Engineer: The target is Enhancer of rudimentary from Mucoromycotina, possibly a single domain, and the site spans helices and adjoining loops. The binder is an antibody Fv, with its heavy chain (HC) and light chain (LC) each numbered sequentially.

Target: MSFHTILLVQPTNGANRTYSDFETIAATLDHVASLFEQKLQRENPRSGQIQYRAEDLFRFIDSYKEFVALVFDQTTQAYLPRDKEWIKDRLLAHFSQQNSAPSKHHNQSQQRQQQNNRSQSGRRW

Starting binder: VH: EVQLVQSGAEVKKPGSSVKVSCKASGYTFTSHMMHWVRQAPGQGLEWIGEIDPGNGDTKYNQKFKDRATLTVDKSTSTAYMELSSLRSEDTAVYYCARSPAYIFNNQFDVWGQGTLVTVSS VL: DIQMTQSPSSVSASVGDRVTITCKASQSIHMFLAWYQQKPGKSPKLLIYSANTLQSGVPSRFSDSGSGTDFTLTISSLQPEDFATYFCQQYFLLPYTFGGGTKVEIK

Here is the predicted structure of the unmutated complex.
């Protein structure tokens, strides 16, 4: 079942509110992780491998003035707003399910860039 | 079959060091983190630290930072924990345990059999 | 450091009994909680992770409820092989920390 989702975010630094849309909740959650990883890359431009923990991602989400997922509900035919705490719970569920199989880390956007600089990291994404 | 097989029991004097080995088999050694945990007799469990076997990066419980050293030998798929300046309160069973290397999945899904280290004068 | 407070420290029970064990974290650990079973002279065995996910091969009589700070392990019908010590563990923040354990004994 597909749940079209609109992600609305506004950083505390006064930047404009931005909107992104996704065909699924899963794609939205991947994008949330990607937002944080992009921030880390900008702040560490010479780092070949970026490590973080779930606490860091959650703190990043909490740092936003606004961080809302509008999830389409087929029953009501309307977008239901989901707050930061809902998003954090869904991030945990989403990435934990991907890791319940005997598979590697789930930070897909960082893995290819990190191959040559693996000696700098204690945890893979 | 995934296994972690540890070196045998040791008896040490105060002030000395001990190095416990943990040989992994049945999986790709670098695909998981390796952790060390101890359990004093009749006591709970205490996390010592972790090592990423792929790159050797370590994190330590602050309690052990100055005395514990975690290393790996990728060629033999073996992890090591060295504890220096031993005291009687370091008498415990020392376990290695692996976890997935994902930010949301760090549960210890396989444990070694444990190594008893006894520190006595 | 996150303190994990486990209760009771021991419980005496009969085969077939329902047993509950609680674990409280000193701050939110979301669902980053695991339960381990340890029999005398043996290493711990993973039962549950992510607060409510059974490890492969663990009987369905084991379950967990809770999130945030309060968690409960339930054994719905105690079996002879379930007499052991049970530990909770948080893996949200370093250092990872364990509860003090609950010994389940035969009555």
């Amino acid at each position: 079942m597909s749940f079209h989702t609109i992600l609305l975010v506004q950083p505390t630094n006064g930047a404009n509110r931005t909107y992104s849309d996704f065909e699924t909740i899963a794609a939205t959650l991947d994008h949330v992780a990607s937002l944080f990883e992009q921030k880390l890359q900008r702040e560490n431009p010479r780092s070949g491998q970026i490590q973080y923990r779930a606490e860091d991602l959650f703190r990043f989400i909490d740092s936003y003035k606004e961080f809302v997922a509008l999830v389409f509900d087929q029953t009501t035919q309307a977008y239901l707003p989901r707050d930061k705490e809902w998003i954090k719970d869904r991030l945990l569920a989403h990435f934990s399910q991907q890791n319940s199989a005997p598979s590697k880390h789930h930070n897909q956007s960082q893995q290819r860039q990190q191959q040559n600089n693996r000696s700098q990291s204690g945890r893979r994404w | 079959e995934v296994q972690l097989v540890q070196s045998g029991a040791e008896v040490k004097k105060p002030g000395s060091s001990v190095k416990v080995s943990c040989k992994a088999s049945g999986y790709t050694f670098t695909s998981h983190m390796m952790h060390w945990v101890r359990q004093a007799p009749g006591q709970g469990l205490e996390w010592i630290g972790e090592i990423d076997p792929g790159n050797g990066d370590t994190k330590y419980n602050q309690k052990f930072k100055d005395r514990a050293t975690l290393t790996v030998d990728k060629s033999t798929s073996t992890a090591y924990m060295e504890l220096s300046s031993l005291r009687s309160e370091d008498t415990a069973v020392y376990y290695c345990a692996r976890s997935p290397a994902y930010i949301f999945n760090n549960q210890f899904d396989v444990w070694g059999q444990g190594t008893l280290v006894t520190v006595s004068s | 450091d996150i303190q994990m407070t486990q209760s009771p420290s021991s419980v005496s029970a009969s085969v077939g009994d329902r047993v509950t064990i609680t674990c409280k974290a000193s701050q939110s650990i979301h669902m980053f909680l695991a339960w381990y079973q340890q029999k005398p002279g043996k290493s711990p065995k993973l039962l549950i992770y992510s607060a409510n996910t059974l490890q492969s091969g663990v009987p369905s009589r084991f379950s967990d409820s809770g999130s945030g700070t309060d968690f409960t392990l339930t054994i719905s019908s105690l079996q002879p092989e379930d007499f052991a010590t049970y530990f909770c563990q948080q893996y949200f923040l370093l250092p990872y920390t364990f509860g003090g354990g609950t010994k389940v004994e035969i009555k």

Analyst: All structures and binding changes here are computed predictions, unconfirmed by measurement.

Engineer: HC I103 rests against target Y52. Does I103N tend to improve or spoil binding?

Analyst: It tends to spoil predicted binding. No reliable pose emerges, but a polar amide probably suits the aromatic ring less than isoleucine does.

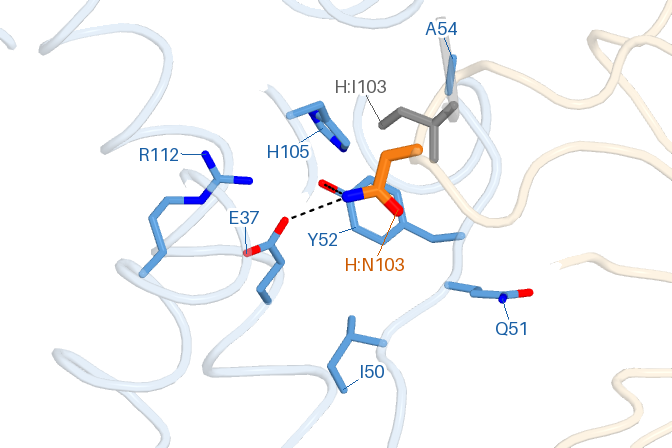
HC I103N near target Y52 and A54, with the old side chain gray, the new one orange and target residues blue. The close-ups each come from a single predicted structure, whose polar contacts are dashed; the text counts only contacts that most of the models share.

Engineer: HC P100 has no stable target contact. Would P100H strengthen binding?

Analyst: Yes, modelled binding gets stronger, and P100H enters the baseline. Histidine reaches target N99, while HC F104 gains target L57, LC H30 hydrogen-bonds to target E85, and LC M31 trades target L92 for D89. Replacing proline may also let the loop settle differently.

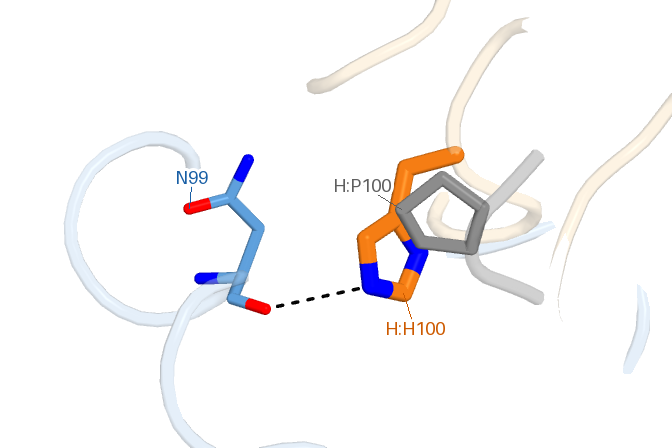
HC P100H beside target N99.

Engineer: LC S50 touches target L92. Is S50K likely to make the binder stickier?

Analyst: No, it is predicted to be far less sticky, with no dependable pose. A long, charged lysine may fit poorly beside that leucine.

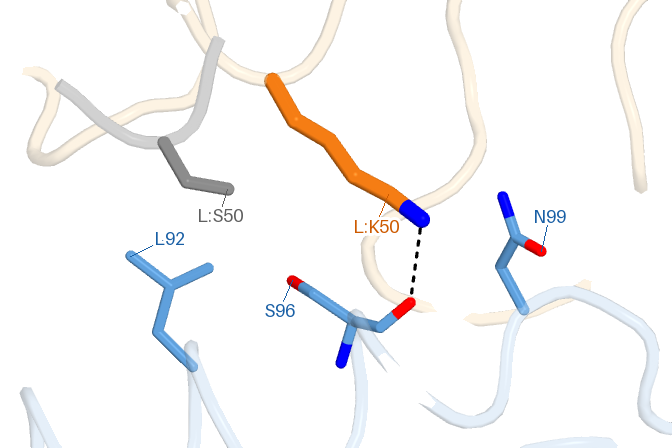
LC S50K with target L92, S96 and N99.

Engineer: HC I103 now contacts target Y52, R53 and A54. What happens to affinity with I103H?

Analyst: Predicted affinity falls sharply. The pose is uncertain, but together with asparagine, histidine suggests that polar side chains are unwelcome here.

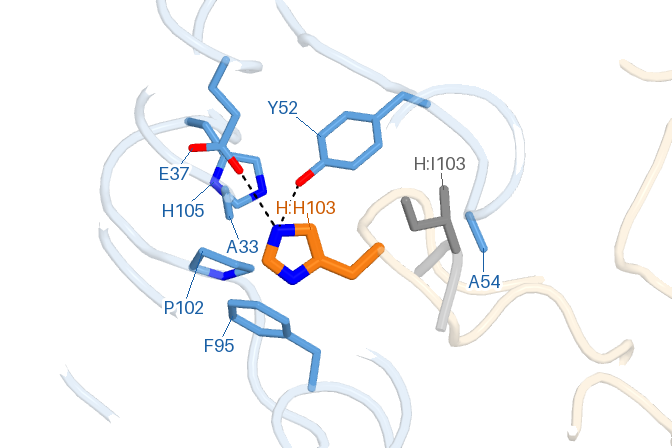
HC I103H with target Y52, A54 and F95.

Engineer: HC D52 grazes target Q51. Does D52I help or hurt?

Analyst: It hurts computed binding badly and leaves the placement unresolved. That faint contact hardly explains so large a loss.

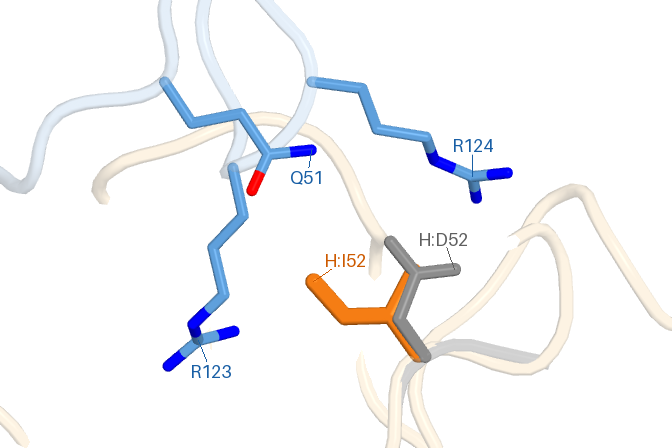
HC D52I laid onto the baseline pose, near target Q51, R123 and R124.

Engineer: HC N105 hydrogen-bonds to the backbone of target S96 and touches target N99, while HC Q107 has no lasting contact. Would N105P+Q107H bind more strongly?

Analyst: No, it is expected to weaken greatly, with no trustworthy pose. Proline cannot donate that hydrogen bond, a plausible cause, though neither substitution is tested alone.

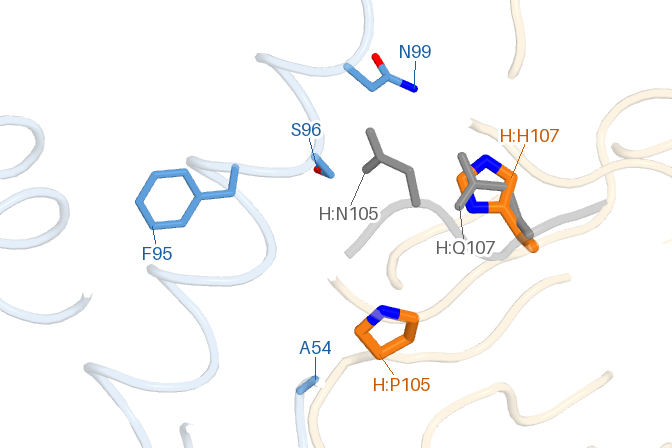
HC N105P+Q107H laid onto the baseline pose, near target F95, S96 and N99.

Engineer: HC Y102 lies against target N99, and LC Y96 hydrogen-bonds to target R53. Is HC Y102I+LC Y96N likely to be stickier?

Analyst: No, much less sticky in the prediction, and its position is unclear. Asparagine may be too short to reach R53, but losing either tyrosine could matter.

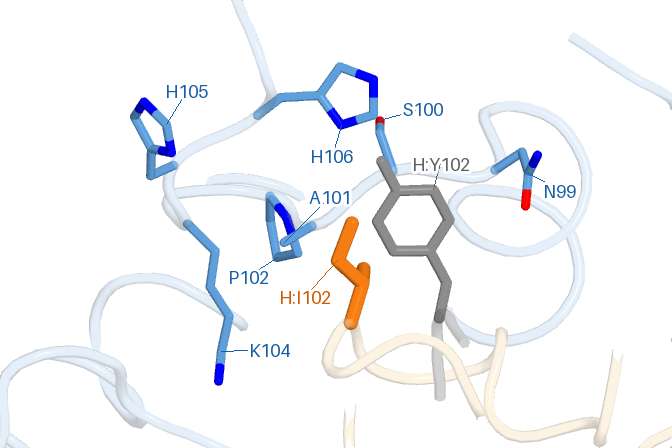
HC Y102I beside target N99, S100 and A101.

Engineer: HC S99 makes no consistent target contact. What does S99N do to affinity?

Analyst: Computed affinity drops steeply. There is no convincing pose, and the contacts offer no explanation.

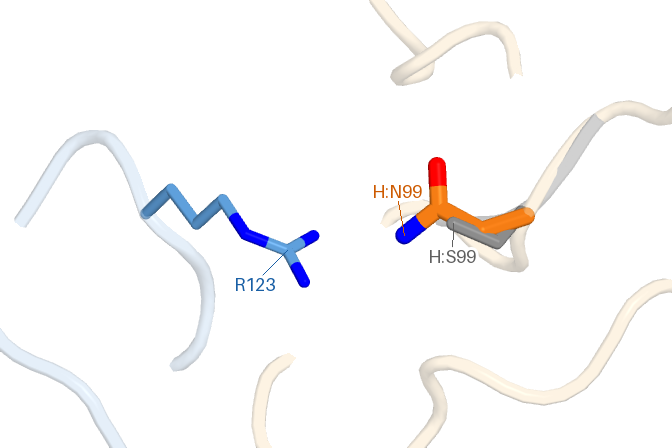
HC S99N laid onto the baseline pose, with target R123.

Engineer: HC N106 brushes target R53, while LC H30 touches target F58 and hydrogen-bonds to E85. Does HC N106W+LC H30W improve or spoil binding?

Analyst: It spoils modelled binding. HC W106 covers target Q51 through R53 and bonds to Y52's backbone, and LC W30 meets target F58, E85, K88 and L92. However, the pose shifts, the E85 hydrogen bond goes, and HC N105 loses target S96. Those losses may outweigh the added packing.

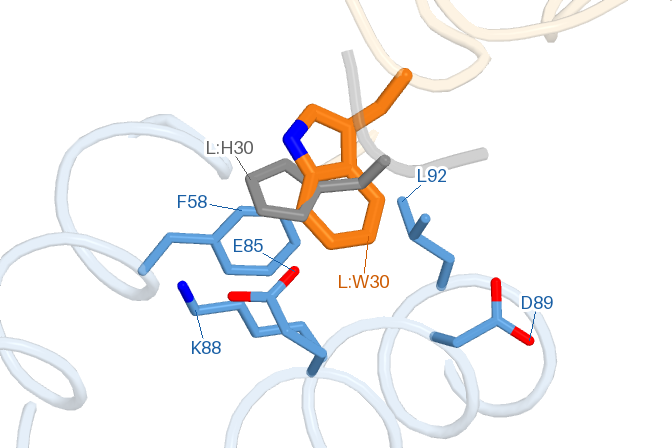
LC H30W among target F58, E85, K88 and L92.

Engineer: LC F32 nestles against target A54, F58 and L92, and LC L94 against target R53. Would F32L+L94S strengthen binding?

Analyst: No, predicted binding weakens severely, without a settled pose. Both side chains shrink, probably sacrificing nonpolar packing, though their effects cannot be separated.

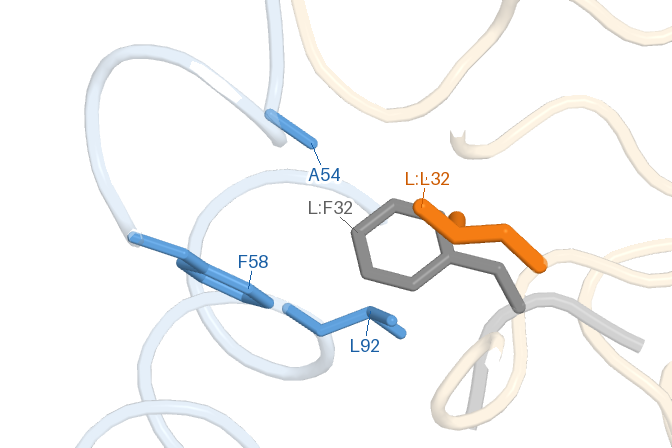
LC F32L with target A54, F58 and L92.

Engineer: HC A101 only skims target R124. Is A101W likely to be stickier?

Analyst: No, it is expected to be far less sticky. Its placement is uncertain, but tryptophan may be too bulky for this spot.

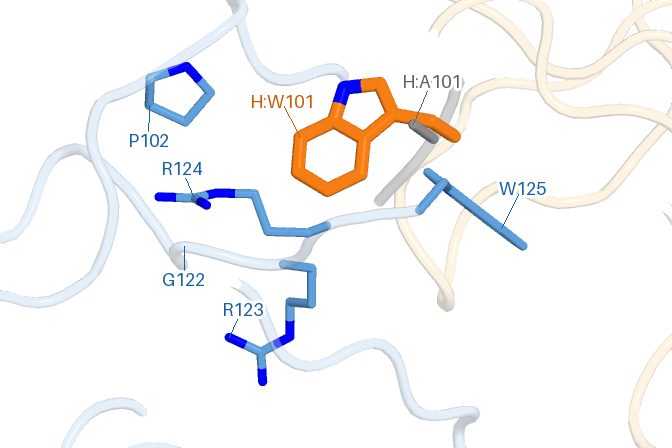
HC A101W near target R123, R124 and W125.

Engineer: LC F92 sits against target A54, E55 and F58. What happens to affinity with F92R?

Analyst: Modelled affinity falls a long way, with no reliable pose. Arginine could in principle pair with E55, but aromatic packing on this helix seems more valuable.

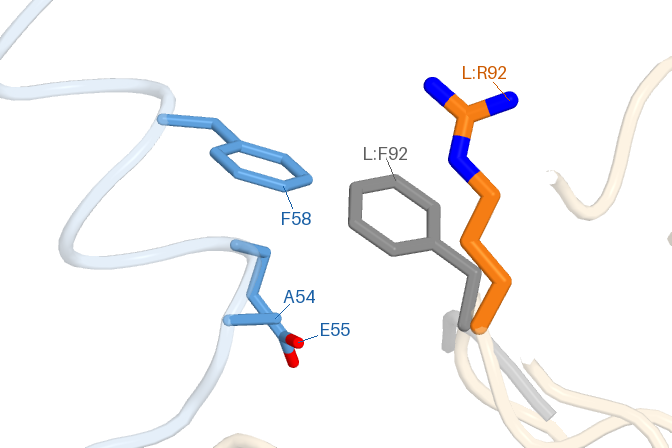
LC F92R beside target A54, E55 and F58.

Engineer: HC I103 still touches target Y52, R53 and A54. Does I103P improve or spoil binding?

Analyst: It improves predicted binding and joins P100H in the baseline. Proline keeps Y52 and R53, and the pose shifts, adding hydrogen bonds from HC D52 to target Q51 and from HC N105 to target F95's backbone. Unlike asparagine or histidine, proline keeps the position nonpolar, and it may also brace the loop.

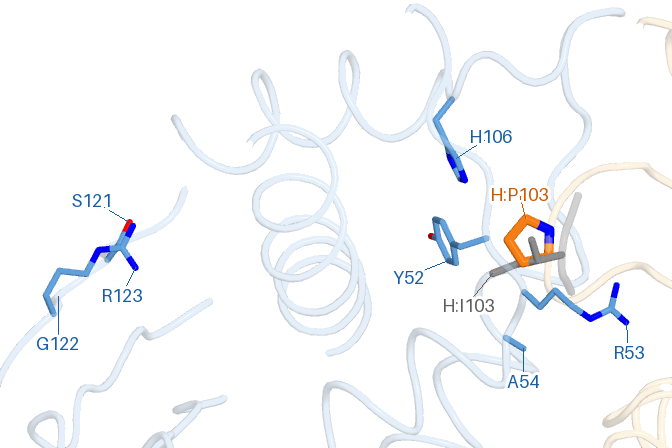
HC I103P with target Y52, R53 and A54.

Engineer: HC A101 now lacks a stable contact, and HC Y102 touches target S100. Would A101L+Y102P bind more strongly?

Analyst: Yes, computed binding strengthens, and both are carried forward. HC L101 grazes target Q51 and K104, while HC P102 meets target Q51 and R53. In the shifted pose, HC P103 and LC F92 gain target A54, though HC F104 loses target F58. Adjacent prolines may hold a favorable loop shape, but the credit belongs to the two substitutions together.

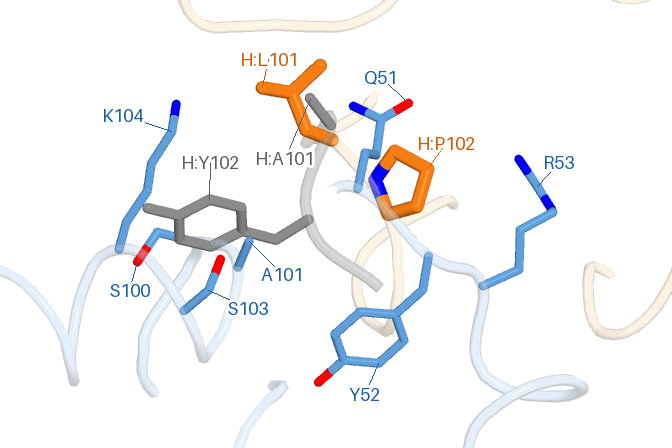
HC A101L+Y102P near target Q51, R53, S100 and K104.

Engineer: HC P103 contacts target Y52, R53, A54 and P102, and LC Y96 hydrogen-bonds to target R53. Is HC P103M+LC Y96D likely to be stickier?

Analyst: No, it is modelled as far less sticky. Methionine touches target Y52 and F95, and aspartate forms a salt bridge with R53. Yet the pose moves, separating HC P102 from R53 and breaking LC H30's bond to target E85. The new bridge apparently cannot offset losing the proline, the tyrosine or both.

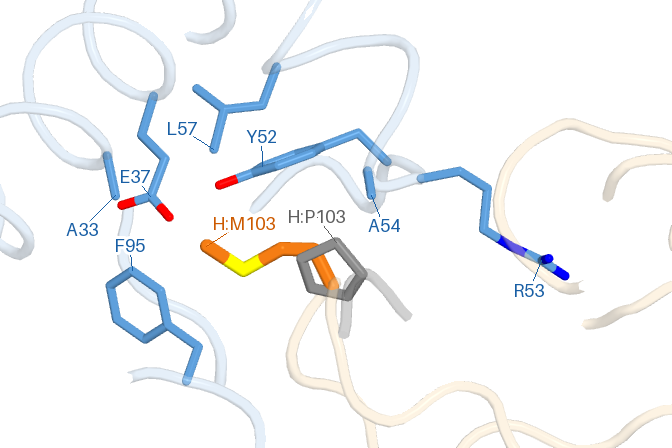
HC P103M with target Y52, R53, A54 and F95.

Engineer: HC H100 touches target N99, while LC S50 contacts target L92 and now hydrogen-bonds to S96. What does HC H100E+LC S50K do to affinity?

Analyst: Predicted affinity falls sharply. Glutamate finds no steady partner, and lysine lies against L92 and S96 without the hydrogen bond. S50K alone harms an earlier baseline, so it probably contributes, while H100E's share is unknown.

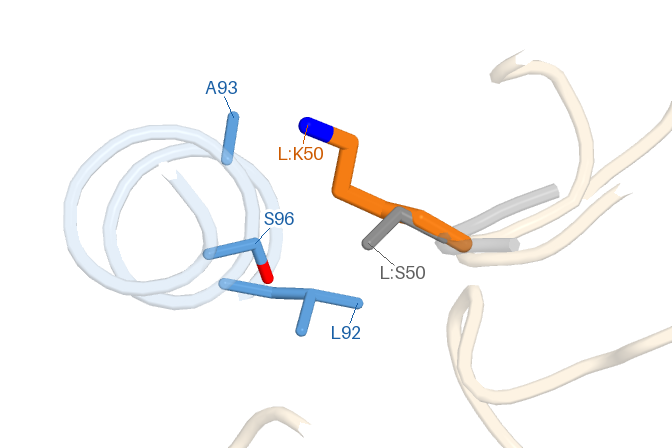
LC S50K beside target L92, A93 and S96.

Engineer: Which design ranks best overall?

Analyst: The one carrying HC P100H+A101L+Y102P+I103P. It is predicted to bind far better than the start, with a confidently modelled interface.

Final binder: VH: EVQLVQSGAEVKKPGSSVKVSCKASGYTFTSHMMHWVRQAPGQGLEWIGEIDPGNGDTKYNQKFKDRATLTVDKSTSTAYMELSSLRSEDTAVYYCARSHLPPFNNQFDVWGQGTLVTVSS VL: DIQMTQSPSSVSASVGDRVTITCKASQSIHMFLAWYQQKPGKSPKLLIYSANTLQSGVPSRFSDSGSGTDFTLTISSLQPEDFATYFCQQYFLLPYTFGGGTKVEIK

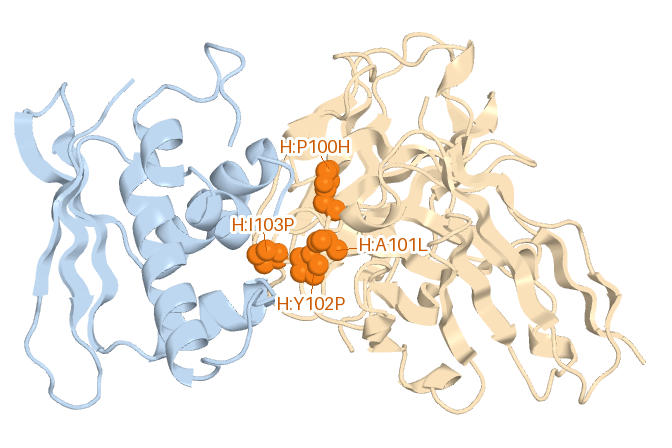
The whole final complex, with the target pale blue, the binder pale orange and side chains that differ from the start as orange spheres.

Engineer: What does this target want from a binder?

Analyst: The predictions favor aromatic side chains on its helices: HC F104 against target L91, L92 and F95, and LC F32 and F92 around target A54 and F58. Target R53 takes a salt bridge from HC E50, a hydrogen bond from LC Y96 and packing from LC L94.

In the third HC loop, they favor histidine at 100, leucine and proline together at 101 and 102, and compact, nonpolar proline at 103. HC N105, LC H30 and LC S50 supply hydrogen bonds around the nonpolar patch.

They argue against polar residues at HC 103, tryptophan at HC 101, and long, positively charged side chains at LC 50 or 92. HC D52 and S99 also look worth keeping, despite having little direct contact with the target.